Client: The target is a DUF1257 domain-containing protein: MSHFNTFRSKLTDIAILQDSLRQLGFVVQTDAMVRGSNCQHVRADIVAVLEGGYDMGWSQNEDGSLDLITDLWGMARKHDMSQLLNAINQKYAVYQTLAAVQRPGLQNATVKLVTQS

My starting binder is this nanobody: QVKLEESGGGLVQAGGSLRLSCAASERTFNRHQVAWFRQAPGAEREFVAVIGSEGTTPYYADSVKGRFTISRDNAKVTVYLQMNNLKREDTAVYFCAVNKREFVSGRPSNYEYWGQGTQVTVSS

This is the structural model for those sequences.
Amino acid sequence: MSHFNTFRSKLTDIAILQDSLRQLGFVVQTDAMVRGSNCQHVRADIVAVLEGGYDMGWSQNEDGSLDLITDLWGMARKHDMSQLLNAINQKYAVYQTLAAVQRPGLQNATVKLVTQS
Amino acid sequence: QVKLEESGGGLVQAGGSLRLSCAASERTFNRHQVAWFRQAPGAEREFVAVIGSEGTTPYYADSVKGRFTISRDNAKVTVYLQMNNLKREDTAVYFCAVNKREFVSGRPSNYEYWGQGTQVTVSS
């Protein structure tokens, strides 16, 4: 039985997400399959490749929001998903803030780290 | 501490083939992802290929996809890089490396143990 779940994330910028994953060192694939239990897979716009045959994927909705797609059951057996998501979200928040500071009219913004998932 | 030794490098004409080997001192090598990186003179280390500990699914840099094949033989505690249709731009020192992280990585800074390297030179 497939345990693929879709979670609404707070992430909205696919380019910043892709940069964040690459800076953390992940092998990143685009328009690729998210691996799950029993050789099952689901397509996502961006895939971060994990050890052990499970992946994390994100797909962008029409409103610009990003949904996290993963086999939650298989992930919980192999990986600390909270730790991985926290690292990704922290890197994303830093890059999102840096991008905003470089825009006209926002260069005086205070940089903060956001640790909420 | 894992010690890694690369072998199989050498001089080869363009279009030729070489097979590199990365042999490890300890069987814990079999439990970790292993990658090949290469470094041309004056350049930074470049990702070539990586193979995970489970499933044996490999990932390749775009520049070598379809020409290079990474594989592992856990009984011999060895990872191989079969390099076919070699080009002049493949000339470099090739390194194998071990990464213990939960995610598959193409980034050199994520790799803890490195071999000394083996030279591959492709002549035209």

Where do they meet?

Consultant: Mostly along the binder's CDR3 loop, which lies against target residues Q23 to V27 and V49 to E51, pairing backbone with backbone. CDR1 and CDR2 also reach target E51. Numbering runs sequentially along each chain, with no antibody scheme. Every structure and outcome here is computed, and none has been confirmed by experiment.

Client: Binder V104 makes backbone hydrogen bonds with target V27 and V49, and rests against both and E51. Quick sanity check on V104I: gain, loss, or wash?

Consultant: A predicted gain, so this variant becomes the parent sequence. Isoleucine keeps those contacts and also reaches target L50. A somewhat larger hydrophobic side chain probably covers the target's valines better.

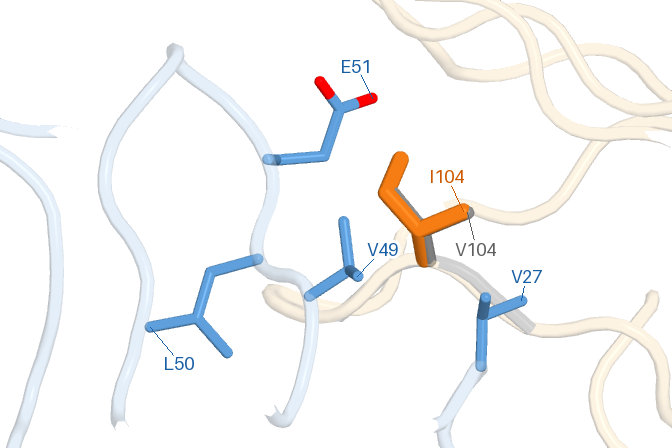
V104I beside target V27, V49, L50 and E51, with the old side chain gray, the new one orange and target residues blue. Here and below, any dashes link polar atoms that lie close in one sampled model; the discussion ignores those that don't recur across predictions.

Client: Binder E102 pairs its backbone with target E51, lies against H79 and hydrogen-bonds to the D80 backbone. Does E102L improve binding to the target?

Consultant: No, it makes predicted binding much worse, and the parent sequence stays. Only the backbone pairing with target E51 remains. In this setting, leucine seems to give up glutamate's hold on target H79 and D80 without finding a replacement.

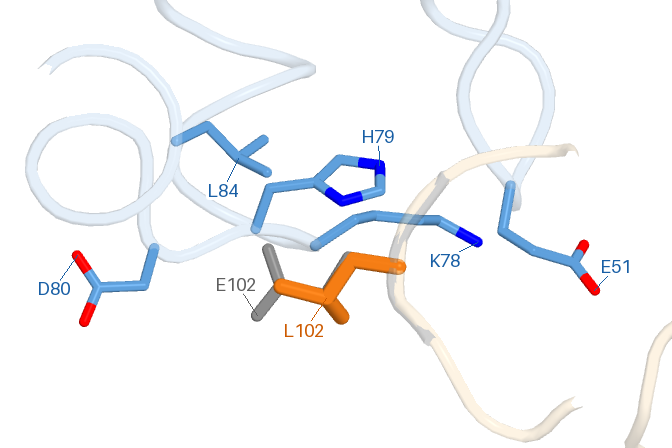
E102L with target E51, K78, H79, D80 and L84.

Client: Suppose that change comes with two others. Binder P58, in CDR2, has no lasting target contact, while binder F103 sits against target L24, G25, F26 and L50. Does binding survive P58K/E102L/F103Y intact?

Consultant: Yes, and it is predicted to improve, so all three enter the parent sequence. Tyrosine keeps the ring's contacts and adds a hydrogen bond to the target L24 backbone. Binder Y103 and L102 both reach target L84, while binder K58 still makes no steady contact. A shared hydrophobic patch may explain why leucine is now acceptable, but no single change can take the credit.

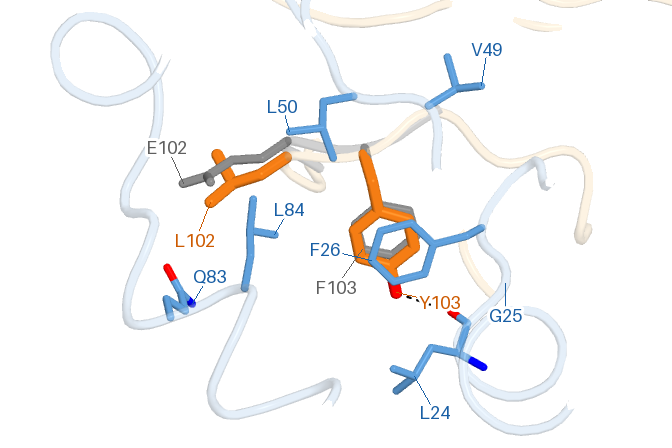
F103Y and E102L with target L24, G25, F26, L50 and L84.

Client: So binder Y103 now touches target L24, G25, F26, L50 and L84. Is Y103S a gain, a loss, or a wash?

Consultant: A large predicted loss. Serine retains only target F26, and binder E54 loses contact with target G52. Binder L102 picks up target L50 and M81, but that apparently cannot replace a ring spanning this largely hydrophobic surface.

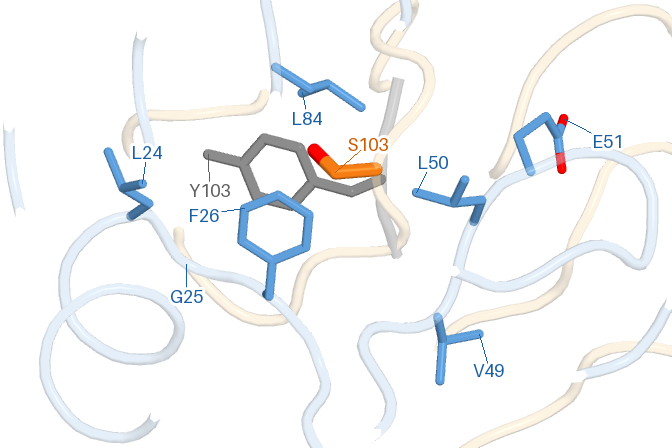
Y103S with target L24, G25, F26, L50 and L84.

Client: Binder I104 lies against target V27, V49, L50 and E51, with backbone bonds to the valines. Does I104N improve binding?

Consultant: No, predicted binding is far worse, and the nanobody can no longer be placed reliably on the target. That leaves no new contacts to read. Asparagine is close to isoleucine in size, so the likely problem is burying a polar amide against nonpolar side chains.

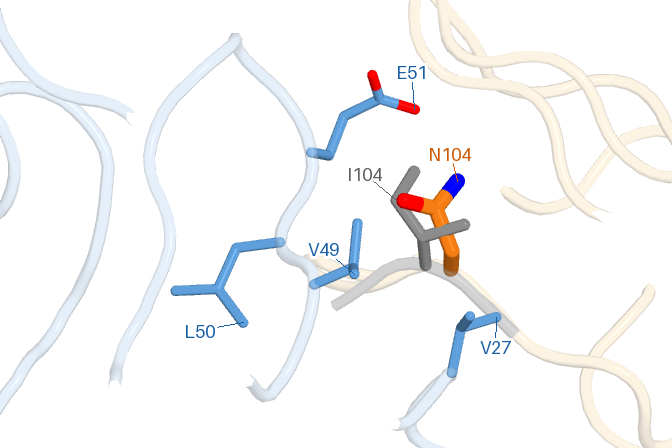
I104N with target V27, V49, L50 and E51.

Client: In CDR2, binder E54 touches target G52 and sits near target E51, another negative charge. Does binding survive E54D intact?

Consultant: No, it weakens in the prediction. Aspartate only grazes target G52 and G53. It keeps the charge but has less reach, which probably costs the contact with this loop.

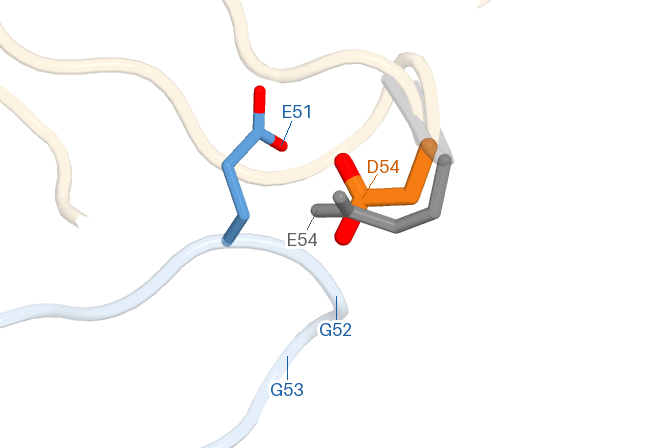
E54D with target E51, G52 and G53.

Client: Back to binder Y103, with its ring contacts and its bond to the target L24 backbone. Quick check on Y103G: gain, loss, or wash?

Consultant: A loss, and computed to be a large one. Glycine merely brushes target F26, V49 and L50, and binder E54 again comes away from target G52. Together with the serine variant, this suggests that the position needs a bulky side chain to fill the space.

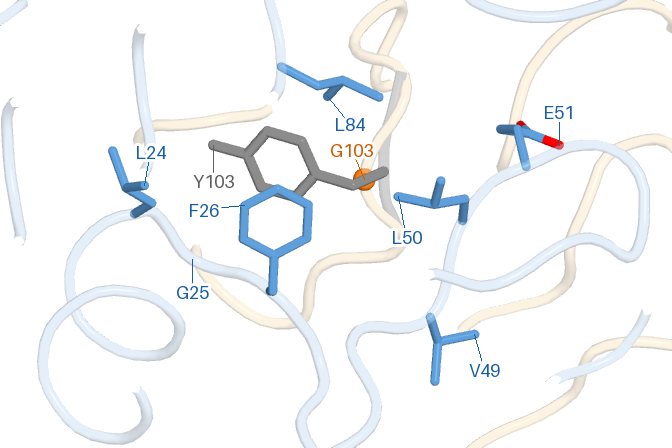
Y103G with target L24, F26, V49, L50 and L84.

Client: Binder H32, in CDR1, makes only glancing contact with target E51. Does H32N improve binding?

Consultant: No, it's predicted to be roughly neutral, so the parent sequence keeps histidine. Asparagine touches target E51 just as lightly. Neither side chain seems to contribute much to the interface.

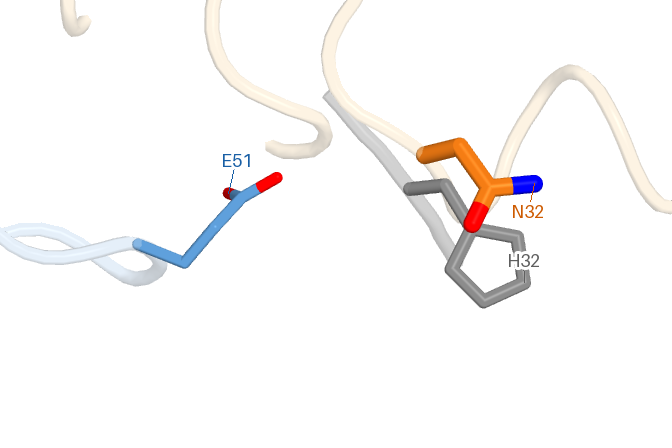
H32N with target E51.

Client: Binder I104 touches the acidic target E51 as well as V27, V49 and L50. Does binding survive I104R intact?

Consultant: No, modelled binding weakens sharply, and no dependable arrangement of the complex emerges. Arginine could in principle pair with a glutamate, but its length and charge probably fit poorly against the target's valines. As with asparagine, the inference is that this spot prefers a nonpolar side chain.

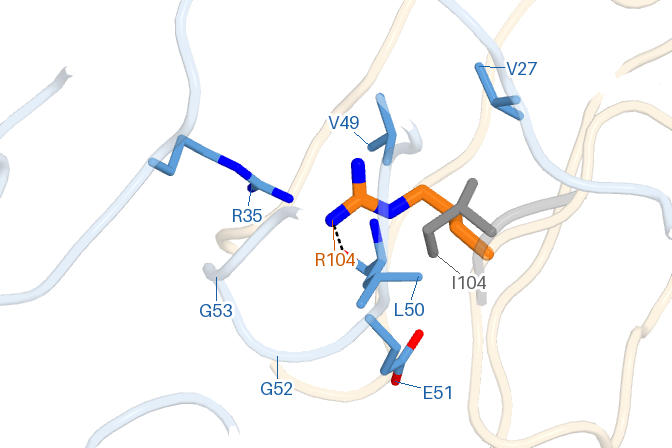
I104R with target V27, R35, V49, L50 and E51.

Client: The binder's own G52 skims target E51, and binder G106 skims target G25 and V27. Binder R107 hydrogen-bonds to the target R22 backbone and lies along Q23 and G25. G52S/G106T/R107S: gain, loss, or wash?

Consultant: A predicted loss. Binder S52 still hardly meets target E51, and binder T106 makes a backbone bond with target G25. However, binder S107 keeps only a faint touch on target G25, and binder I104 loses target L50. Losing arginine's long reach to the target helix is a plausible cause, though this variant doesn't isolate it.

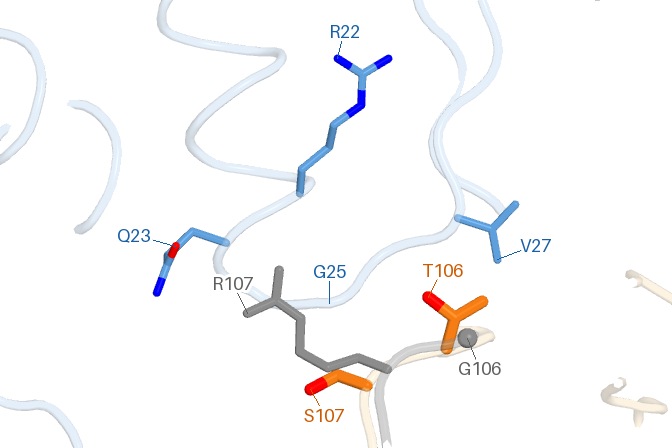
R107S and G106T with target R22, Q23, G25 and V27.

Client: The parent sequence still has I104 against target V27, V49, L50 and E51. Does I104L improve binding?

Consultant: Yes, the prediction improves, and L104 joins the parent sequence. Leucine keeps the backbone bonds and the contacts with target V27, V49 and E51, but drops L50, so the contacts don't explain the gain. Its branch point, farther from the backbone, may simply fit better.

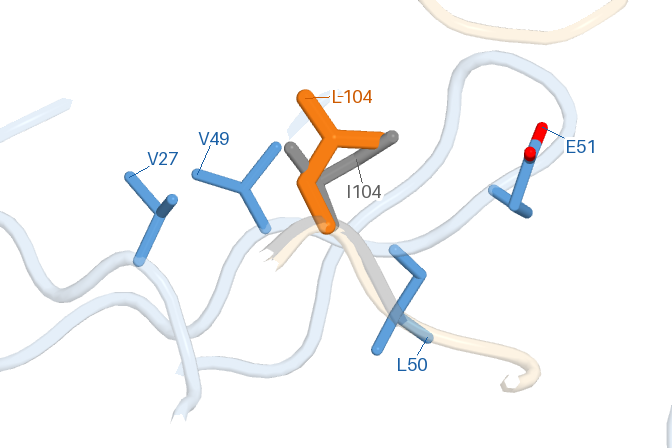
I104L with target V27, V49, L50 and E51.

Client: Binder S53 hydrogen-bonds to target E51, which binder R101 only brushes. Binder Y103 still bridges target L24, G25, F26, L50 and L84. Does binding survive S53Q/R101Q/Y103L intact?

Consultant: No, it is expected to weaken greatly, and the binder's placement becomes too uncertain to assign contacts. Glutamine may be too long for serine's bonding geometry, and leucine lacks tyrosine's flat ring and hydroxyl. The blame can't be divided among the three changes.

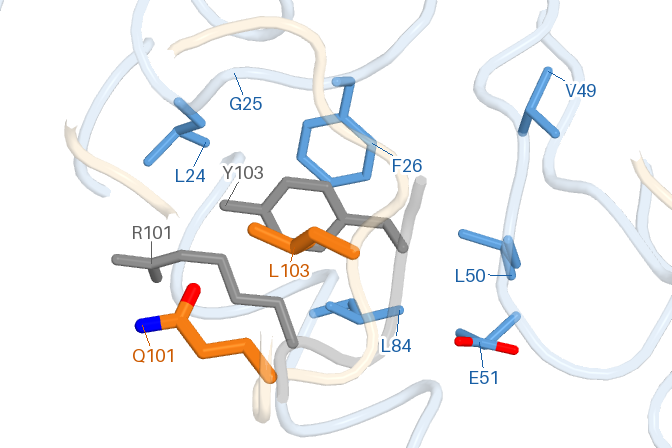
Y103L and R101Q, with the variant laid onto the parent sequence's pose, beside target L24, F26, L50, E51 and L84.

Client: Take that same tyrosine, plus binder L104 on target V27, V49 and E51, and binder G106 lightly touching target G25 and V27. Sanity check on Y103H/L104I/G106P: gain, loss, or wash?

Consultant: A large modelled loss. Histidine keeps the bond to the target L24 backbone, but its ring covers only G25 and F26. Isoleucine trades target V27 for L50, while proline settles against V27. Binder R107 also stops resting on target Q23, and binder N110 loses its bond to the target L24 backbone. The smaller, more polar ring and a stiffer loop may both contribute, alongside the return to isoleucine.

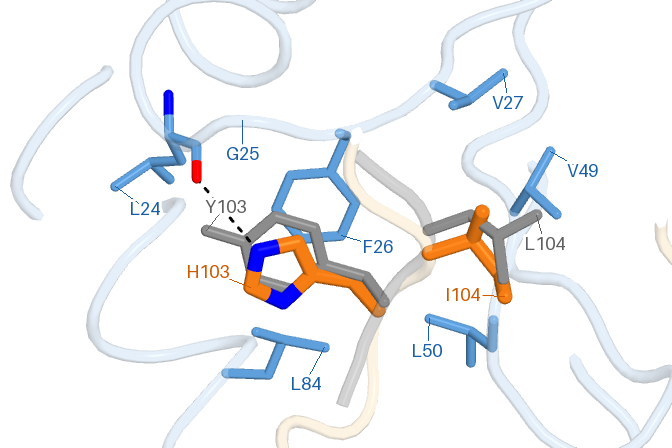
Y103H and L104I with target L24, G25, F26, V27, V49, L50 and L84.

Client: Binder L102 pairs with the target E51 backbone and touches D80 and L84. Binder S105 hydrogen-bonds to the target G25 backbone, and binder R107 to that of target Q23. Does L102E/S105W/R107H improve binding?

Consultant: No, it makes predicted binding far worse, with no trustworthy picture of the complex. Tryptophan may crowd the spot where serine fits, and histidine lacks arginine's reach. Glutamate is accommodated at binder position 102 in the starting design, though beside a different ring, so its share here is unclear.

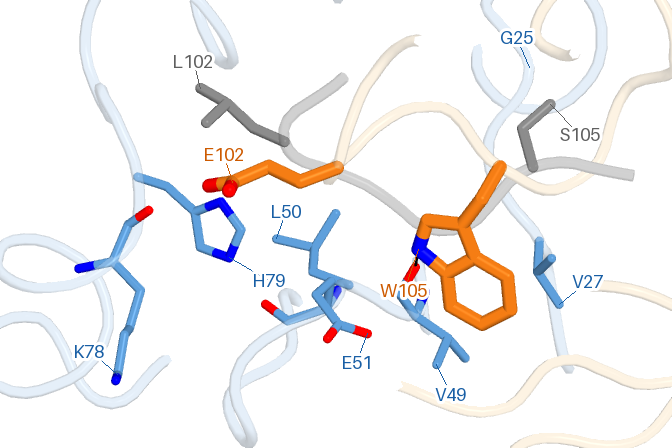
S105W and L102E with target G25, V27, E51, K78 and H79.

Client: Binder Q33 hydrogen-bonds through its backbone to target E51. Binder L102 touches target D80 and L84, and binder G106 is just within reach of target G25 and V27. Does binding survive Q33P/L102D/G106L intact?

Consultant: No, it is predicted to weaken severely. Proline, which has no backbone NH to donate, touches target E51 without that bond. Aspartate adds hydrogen bonds to target H79 and D80, and binder L106 bonds with the target G25 backbone and leans on V27. Yet binder Y103 loses target G25, and binder L104 loses its side-chain contact with target V27 and its backbone bond with V49. The new contacts seem to come at the expense of the central ones, though no change is tested alone.

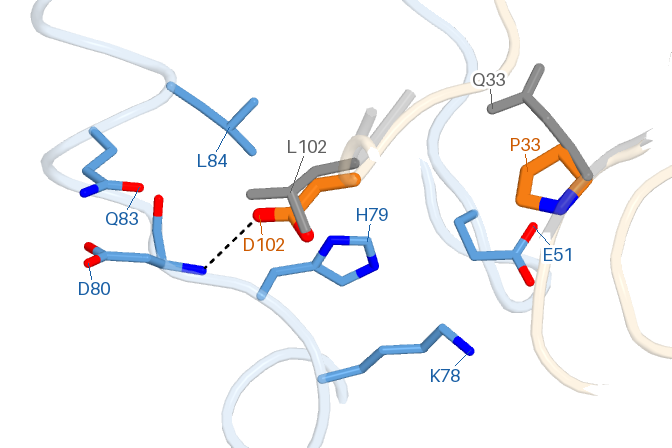
L102D and Q33P with target E51, H79, D80 and L84.

Client: Which sequence comes out best overall?

Consultant: The one carrying P58K/E102L/F103Y/V104L relative to the start. Its predicted binding is far better than the starting design's, and its interface is modelled with confidence: QVKLEESGGGLVQAGGSLRLSCAASERTFNRHQVAWFRQAPGAEREFVAVIGSEGTTKYYADSVKGRFTISRDNAKVTVYLQMNNLKREDTAVYFCAVNKRLYLSGRPSNYEYWGQGTQVTVSS

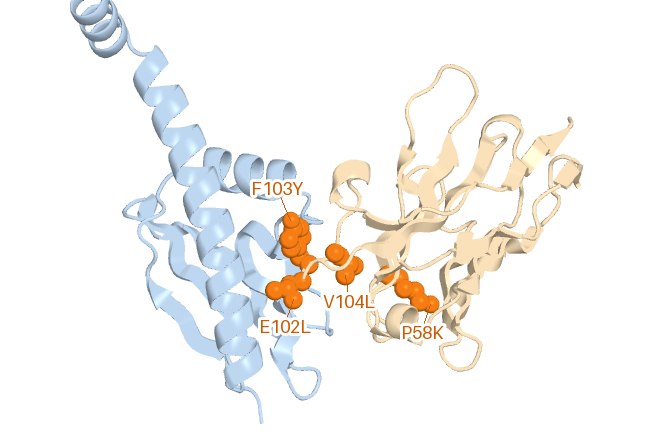
The whole final complex, with the target pale blue, the binder pale orange and the side chains that differ from the start as orange spheres.

Client: What does this target want from a binder?

Consultant: The predictions favor a CDR3 that pairs its backbone with target V27, V49 and E51 and covers the hydrophobic surface nearby. Binder positions 103 and 104 carry that interface. At 103 they favor a large aromatic ring, with tyrosine reaching from the target L24 backbone to L50 and L84. At 104 they favor an aliphatic side chain, leucine over isoleucine over valine. Leucine at binder 102 depends on context, faring badly alone but well with P58K/F103Y.

Around this core, the favored design keeps binder Q33 and S53 bonded to target E51, binder S105 and R107 bonded to the target backbone at G25 and Q23, and glutamate rather than aspartate at binder 54. The predictions argue most clearly against tiny side chains at binder 103 and polar or charged ones at 104. They also caution against bulk at 105, replacing glycine at 106 and shortening 107, although that evidence comes only from combined changes.